How does a protein grip a surface that mixes positive charge with greasy patches and exposed backbone? That is the problem at this site on ribonuclease P protein component 4 from Candidatus Woesearchaeota, where lysines and arginines lie among hydrophobic side chains on a group of strands, with loops and a helix alongside. Our binder is a nanobody, numbered sequentially along its chain rather than by an antibody scheme.

The target: MLNKFKVRKEKLKKQARIDISNFMKLAKESFKDDKAKSNRCVRKARRLAMKHNIRLNSSIKKRFCKHCYSYLVPSENLRIRTREGKLVYYCLDCKKYMRFPIKKII

The starting nanobody: QVQLQESGGGLVQAGGSLRLSCAASGNIEGILIEGWYRQAPGKEREFVAGILLKNIDYADSVKGRFTISRDNAKNTVYLQMNSLKPEDTAVYYCAAVDIEIFYRYWGQGTQVTVSS

Predicted complex (target, then binder):
Amino acid sequence: MLNKFKVRKEKLKKQARIDISNFMKLAKESFKDDKAKSNRCVRKARRLAMKHNIRLNSSIKKRFCKHCYSYLVPSENLRIRTREGKLVYYCLDCKKYMRFPIKKII
Amino acid sequence: QVQLQESGGGLVQAGGSLRLSCAASGNIEGILIEGWYRQAPGKEREFVAGILLKNIDYADSVKGRFTISRDNAKNTVYLQMNSLKPEDTAVYYCAAVDIEIFYRYWGQGTQVTVSS
Repeated sequence: MLNKFKVRKEKLKKQARIDISNFMKLAKESFKDDKAKSNRCVRKARRLAMKHNIRLNSSIKKRFCKHCYSYLVPSENLRIRTREGKLVYYCLDCKKYMRFPIKKII
Repeated sequence: QVQLQESGGGLVQAGGSLRLSCAASGNIEGILIEGWYRQAPGKEREFVAGILLKNIDYADSVKGRFTISRDNAKNTVYLQMNSLKPEDTAVYYCAAVDIEIFYRYWGQGTQVTVSS
């Protein structure tokens, strides 16, 4: 017999994952017209992940600056270059760098 | 799935010019054309020129002779190669990066041969 509290906790966590995805979509959609809202949606997604002990995957983490939590849009507030097998992100909002390894397909 | 098509290679005399093109097609969501690499026989593939978004970069061996540019409307990147030397002889590869999963994709390459 499954523990009723354990089942409810997993249901809330599943809903939180959906809500995180929706906040990130809304951050993208809001960027041009309301950048402050876009950044608030990033912060809401992060707070939900922390509340429910959800590990954000790398694709979500790379959508915002790890330093200032701005939503990042290539050519708008984000420059990208390659250096020594890495993608180098430069956030124009806070002027700080993030570096990510370029992966082999296999 | 993204496809990269290089064109514009060929045989040219030293001092001559060629213009390479790289067009991206297919599922290009999240795909940025990185630029150009080259590989001479028996050597490793080396960086030539990059143009990720607005960020332009050149290998020291081609600075002042090669110019990279982009036409966003056509999803095409160009490499104008001037003052070509025999040591520029190589297969030239277009590269692109998927910025969602951070993988690099290669074109099939175009041969550039510079005779003395």

Every structure and outcome here is a model's prediction, untested by experiment. Each trial alters the template, meaning the best design so far, and is compared with it.

Does R104I affect how the nanobody binds? It seems to: predicted binding weakens. In the template, Arg104 of the CDR3 loop rests against the target's Ile102, but the variant cannot be placed reliably. Isoleucine is shorter and branches next to the backbone, so this spot may prefer a long, flexible chain.

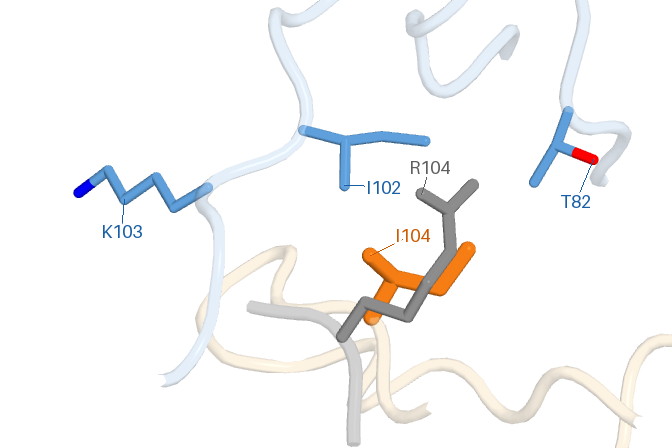
R104I near the target's Thr82, Ile102 and Lys103, with the old side chain gray, the new one orange and the target blue. Here and below, any dashes link polar atoms that lie close in one sampled model; the text counts only contacts that most of the models share.

Is L53G/V97D a gain, a loss or neutral? A predicted loss, with no dependable binding geometry. Leu53 in CDR2 covers the target's Pro74 and Ile80, while Val97 in CDR3 grazes the target's Leu87. Glycine removes a hydrophobic side chain and aspartate brings charge to a nonpolar neighbor, and either could be responsible.

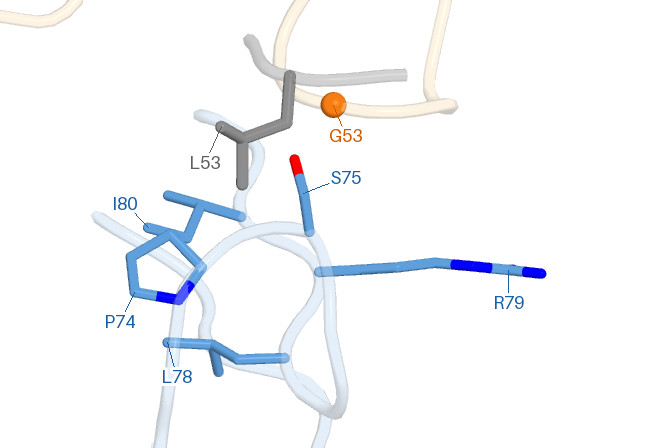
L53G, overlaid on the template's pose, with the target's Pro74, Ser75 and Ile80.

Would ordering E34D/E100D give us a better binder? No, the model expects a worse one and leaves its position uncertain. Glu34 in CDR1 hydrogen-bonds to the target's Thr82, and Glu100 in CDR3 forms a salt bridge with the target's Arg63. Both changes keep the charge but shorten its reach, and this trial cannot separate them.

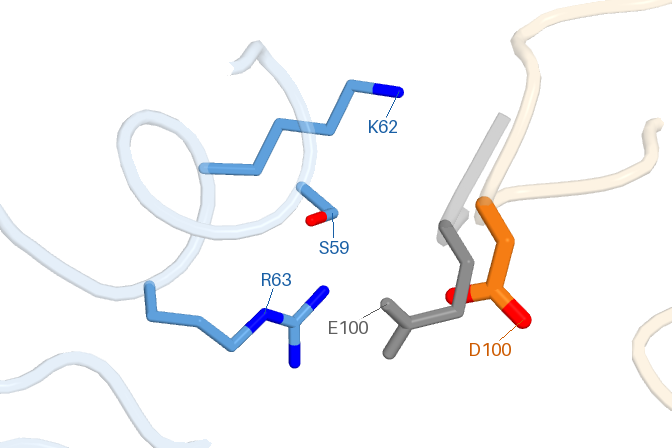
E100D beside the target's Ser59, Lys62 and Arg63.

Does K54N make a difference to binding? It doesn't appear to in the prediction. Lys54 in CDR2 only brushes the target's Ser75, and asparagine makes no lasting contact, so little seems to be at stake. The template stays.

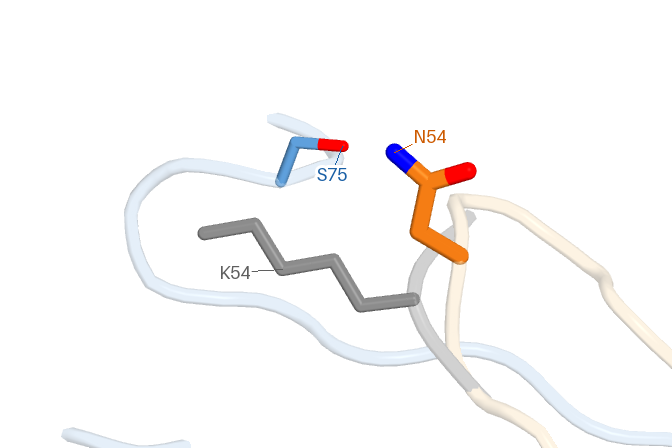
K54N next to the target's Ser75.

Where does I33L fall: gain, loss or neutral? It is a computed gain and becomes the template. Neither side chain at this CDR1 position holds a steady contact with the target, though the binder's Asn55 now reaches the target's Arg79. Moving the branch point may help the loops settle, but the contacts do not establish a cause.

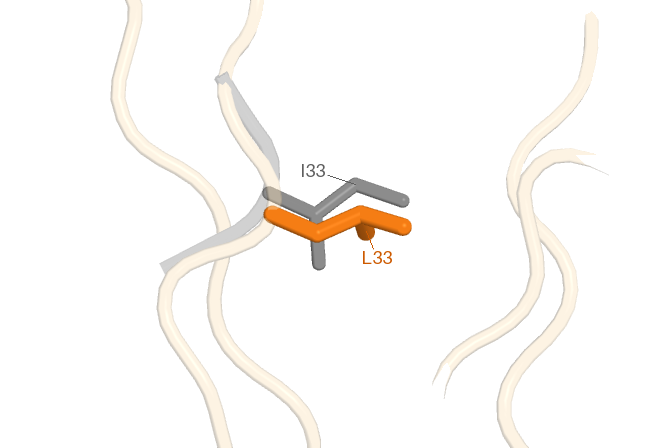
I33L, with no target residue close enough to draw.

Would L52T buy us a better binder? No, a worse one by prediction, and without a trustworthy pose. Leu52 in CDR2 lies across the target's strand at Ile80, Arg81 and Thr82. The smaller, more polar threonine probably cannot cover that stretch as well.

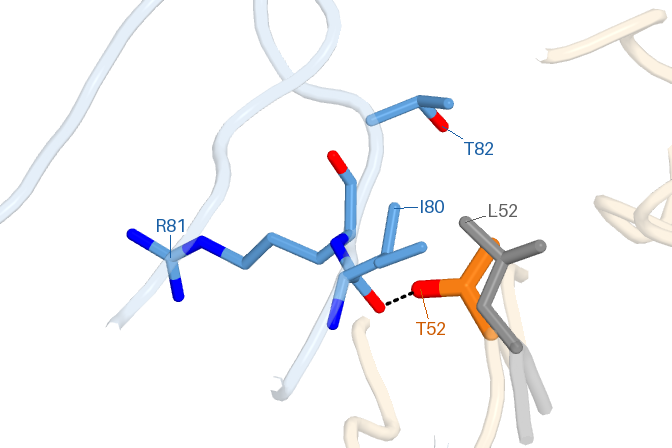
L52T with the target's Ile80, Arg81 and Thr82.

Does F102W/Y103H alter binding? It seems to: modelled binding weakens. Phe102 in CDR3 nestles among the target's Lys62, Leu87, Tyr89 and Phe100, with a backbone hydrogen bond to the target's Lys103. Tryptophan keeps all this except Tyr89. Next door, histidine retains tyrosine's contacts with the target's Lys103 and Ile105 but drops Lys104.

Elsewhere, the binder's Tyr105 picks up the target's Ile105, and its Asn55 leaves the target's Arg79. Either new ring may fit less well.

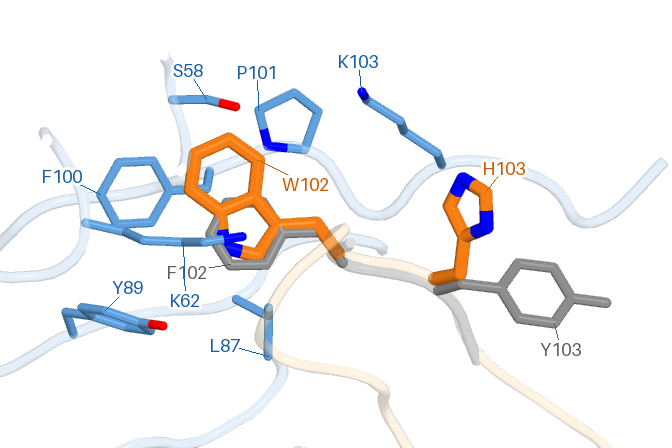
F102W/Y103H, with target residues including Lys62, Leu87, Tyr89, Phe100 and Lys103.

Should we call N55D/R104M a gain, a loss or neutral? A predicted gain, and both changes enter the template. Asn55 in CDR2 merely leans on the target's Arg79 and Arg81, whereas aspartate forms salt bridges with them. Met104 keeps arginine's contact with the target's Ile102 and adds backbone hydrogen bonds to the target's Lys104 and Ile106. The binder's Tyr37, Asp57 and Phe102 also gain contacts with the target's Thr82, Arg81 and Lys103, respectively.

Both changes make the binder less positive, which should suit a basic surface, and methionine stays long and unbranched. We cannot divide the credit.

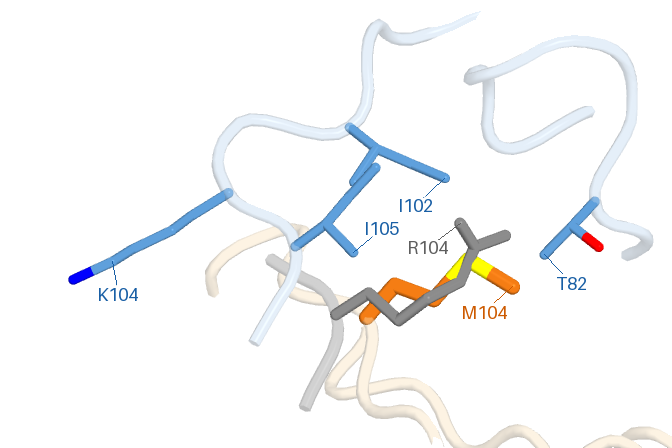
R104M among the target's Thr82, Ile102, Lys104 and Ile105.

Would ordering I99Q/F102V get us something better? No, a far worse binder is predicted, and the model cannot settle on a pose. Ile99 in CDR3 sits against the target's Ile80, and Phe102 fills the space by the target's Leu87 and Phe100. Making one polar and the other small plausibly undermines hydrophobic packing at either place.

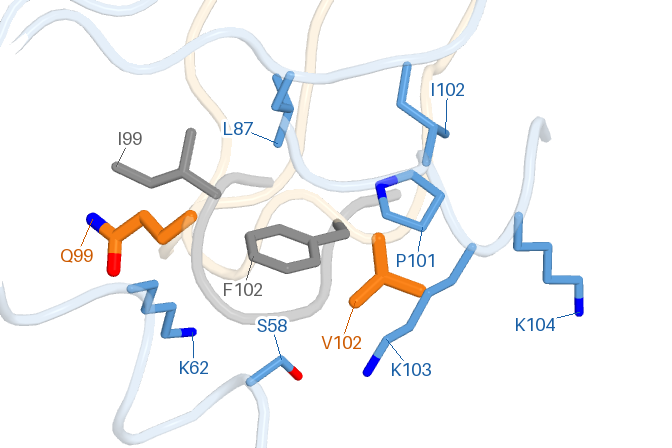
I99Q/F102V, overlaid on the template's pose, with target residues including Lys62, Leu87 and Lys103.

Does E29P affect how the nanobody binds? It seems to: predicted binding improves greatly, and this becomes the template. Position 29 in CDR1 has no steady target contact before or after. Yet the binder's Leu33 now lies on the target's Ile80 and Arg81, its Leu53 trades the target's Ile80 for Ser75, and its Glu34 lets go of the target's Thr82. Proline restricts the backbone, so it may hold CDR1 in a shape that presents Leu33.

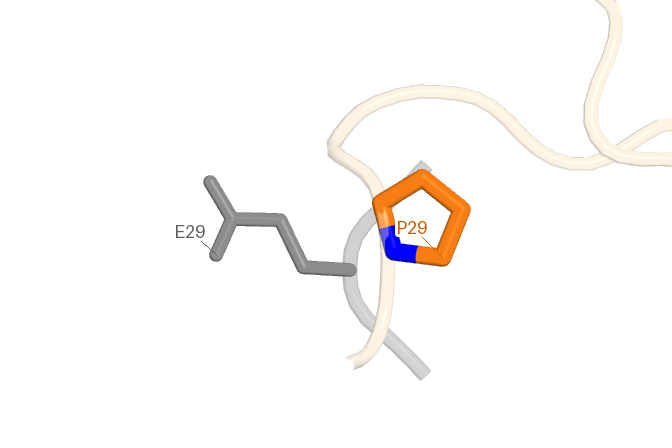
E29P, with no target residue near enough to be shown.

Is D57W/Y105S a gain, a loss or neutral? Neutral, as computed, so the template stands. Asp57 in CDR2 forms salt bridges with the target's Arg81 and Arg83, while tryptophan only rests on Arg81. In CDR3, serine just skims the target's Ile106, where Tyr105 makes real contact. The binder's Ile99 also loses its backbone hydrogen bond to the target's Lys62. The contacts do not explain why these losses cost so little.

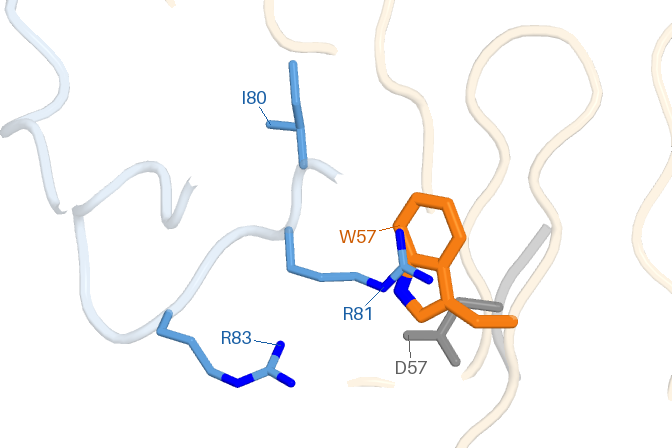
D57W beside the target's Ile80, Arg81 and Arg83.

Would F102L/Y105K be a better binder to order? No, it is predicted to be much worse. Leu102 keeps the backbone bond and still touches the target's Leu87 and Phe100, but no longer packs against the target's Lys62 and Lys103. Lys105 abandons the target's Ile106 and adds positive charge near a basic surface.

The binder's Glu100 loses its salt bridge to the target's Lys62. Its Leu33 also leaves the target's Ile80 and Arg81, while its Glu34 returns to the target's Thr82 and its Leu52 to Arg81, much as before the proline. Either change might drive this shift.

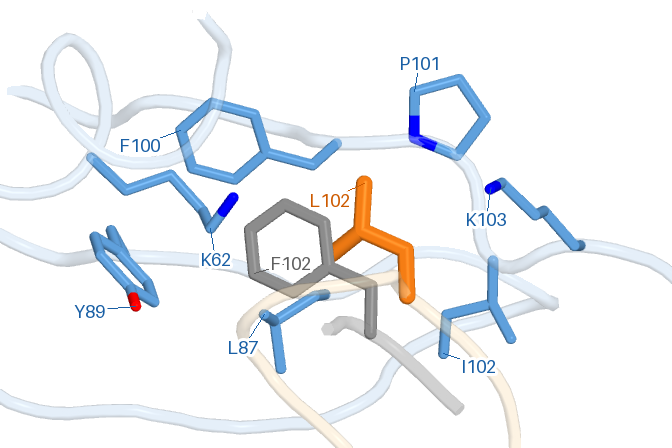
F102L, with target residues including Lys62, Leu87, Phe100 and Lys103.

Does M104V matter for binding? It seems to: computed binding weakens sharply. Met104 spans the target's Ile102 and Ile105, with backbone bonds to the target's Lys104 and Ile106. Valine keeps only Ile102 and bonds to the target's Lys103 instead. The binder's Tyr103 picks up the target's Ile105, but its Leu33 loses Ile80, and its Ile99 and Glu100 lose their hydrogen bond and salt bridge to Lys62. As with isoleucine, a short chain branched near the backbone seems ill suited here, perhaps because it disturbs the strand pairing.

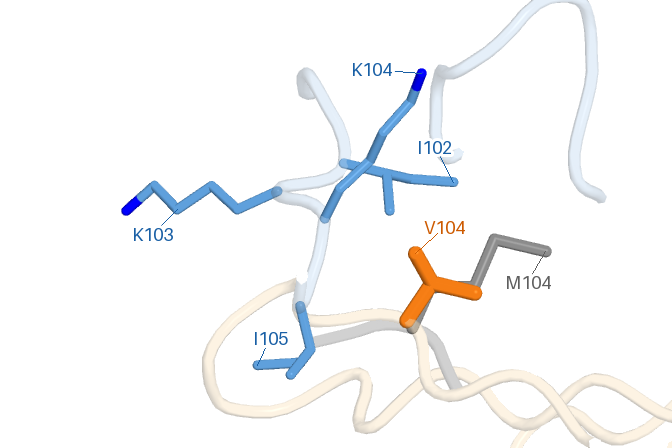
M104V against the target's Ile102, Lys103, Lys104 and Ile105.

How should we class E100D alone: gain, loss or neutral? Neutral in the prediction, so we keep glutamate. Aspartate preserves the backbone bond to the target's Lys62 and the salt bridge to its Arg63, giving up the charge pairing with Lys62. The binder's Gln1 also meets the target's Ile106. The shorter acid apparently suffices, which casts some suspicion on E34D in the earlier pair, although that template was different.

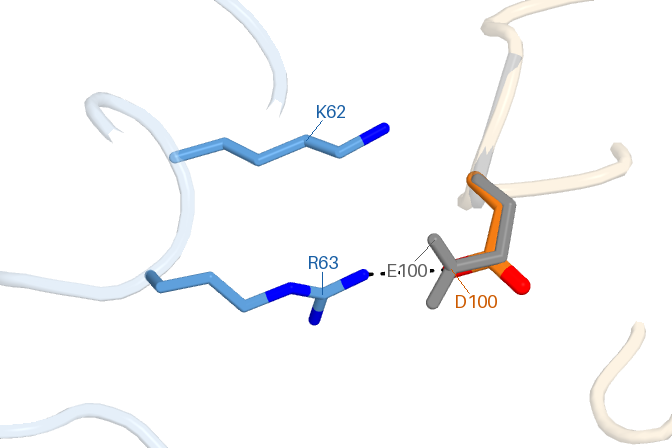
E100D with the target's Lys62 and Arg63.

Would ordering I28L/E100D improve on what we have? No, the model predicts a far worse binder. Position 28 in CDR1 has no steady target contact with either side chain, and Asp100 now pairs with the target's Lys62 instead of Arg63. Again the binder's Leu33 lifts off the target's Ile80 and Arg81 as its Glu34 and Leu52 resume their old contacts. Since E100D alone is neutral, I28L is implicated, by itself or in combination, perhaps through reshaping the loop beside Pro29.

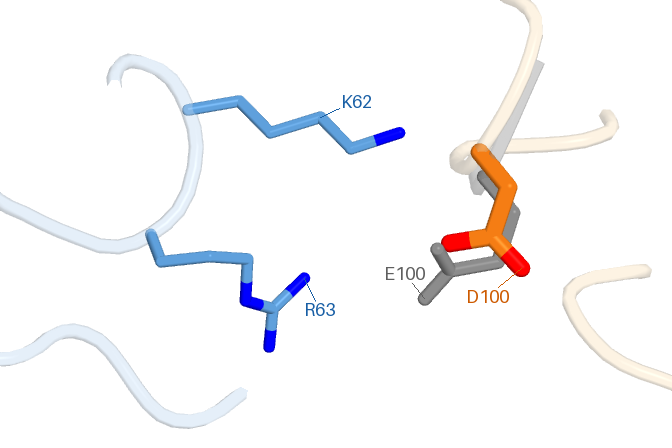
E100D near the target's Lys62 and Arg63.

Does V97K influence binding? It seems to: predicted binding falls steeply. Val97 sits on the target's Leu87, and lysine keeps that contact while reaching the target's Thr82. However, the binder's Tyr37 loses its hydrogen bond to Thr82, and its Ile99 loses the backbone bond to the target's Lys62. A long, charged chain probably intrudes on a spot suited to something compact and nonpolar.

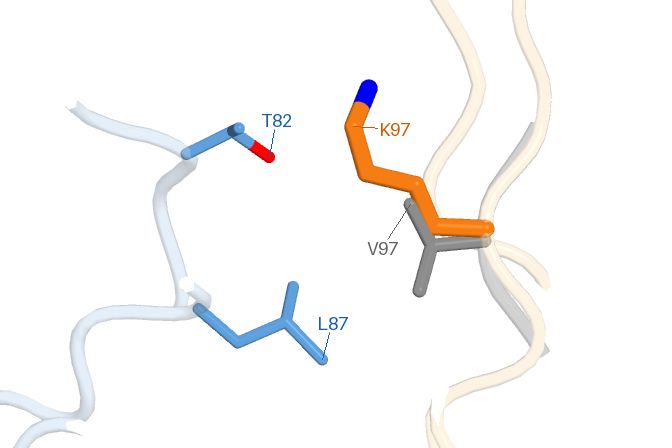
V97K with the target's Thr82 and Leu87.

Is D55S/Y105F a gain, a loss or neutral? A large predicted loss. In this template Asp55 lies against the target's Ser75, without its earlier salt bridges, and serine touches the target's Arg79 instead. Phe105 keeps tyrosine's contact with the target's Ile106. The binder's Leu53 loses Ser75, and Leu33 again withdraws as Glu34 and Leu52 revert. Removing negative charge near the target's arginines may be the cost, but the lost tyrosine hydroxyl cannot be ruled out.

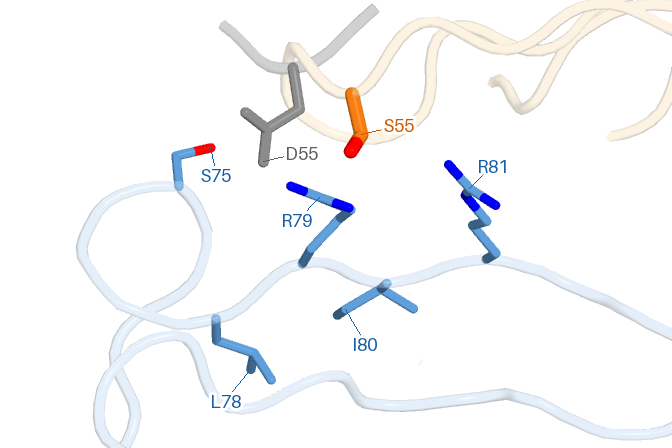
D55S, with target residues including Ser75, Arg79 and Arg81.

The best design overall carries E29P, I33L, N55D and R104M. It has a confidently modelled interface and is predicted to bind far better than the start.

Its sequence: QVQLQESGGGLVQAGGSLRLSCAASGNIPGILLEGWYRQAPGKEREFVAGILLKDIDYADSVKGRFTISRDNAKNTVYLQMNSLKPEDTAVYYCAAVDIEIFYMYWGQGTQVTVSS

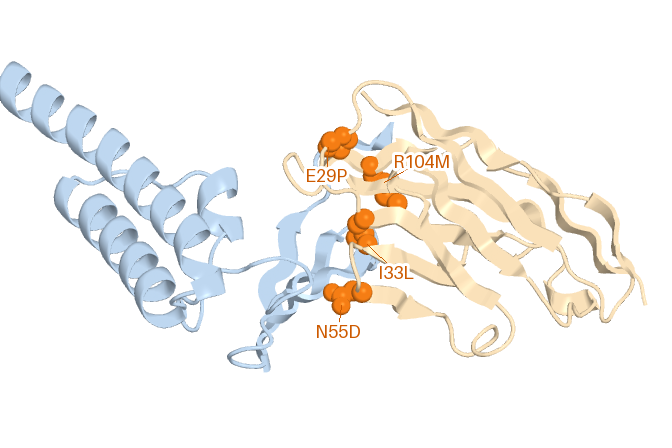
The final complex, with the target pale blue, the binder pale orange and the side chains that differ from the start as orange spheres.

So what does this target want? The predictions favor hydrophobic cover for its Pro74, Ile80 and Leu87, supplied by the binder's Leu33, Leu52, Leu53, Ile99 and compact Val97. In CDR3 they favor phenylalanine at 102 and a long, unbranched methionine at 104, in a stretch whose backbone pairs with the target's strand from Lys103 to Ile106. They favor acids near the basic residues, with either length tolerated at binder position 100, though the salt bridges of the binder's Asp57 appear dispensable. Behind the interface, they favor Ile28 and Pro29, which probably shape CDR1.

The predictions argue against charge at binder position 97, threonine at 52, and valine or isoleucine at 104. Every replacement of the binder's Phe102 also fares worse, though always alongside a second change. Finally, be wary of changes that pull the binder's Leu33 off the target's Ile80, a shift seen repeatedly among the largest predicted losses.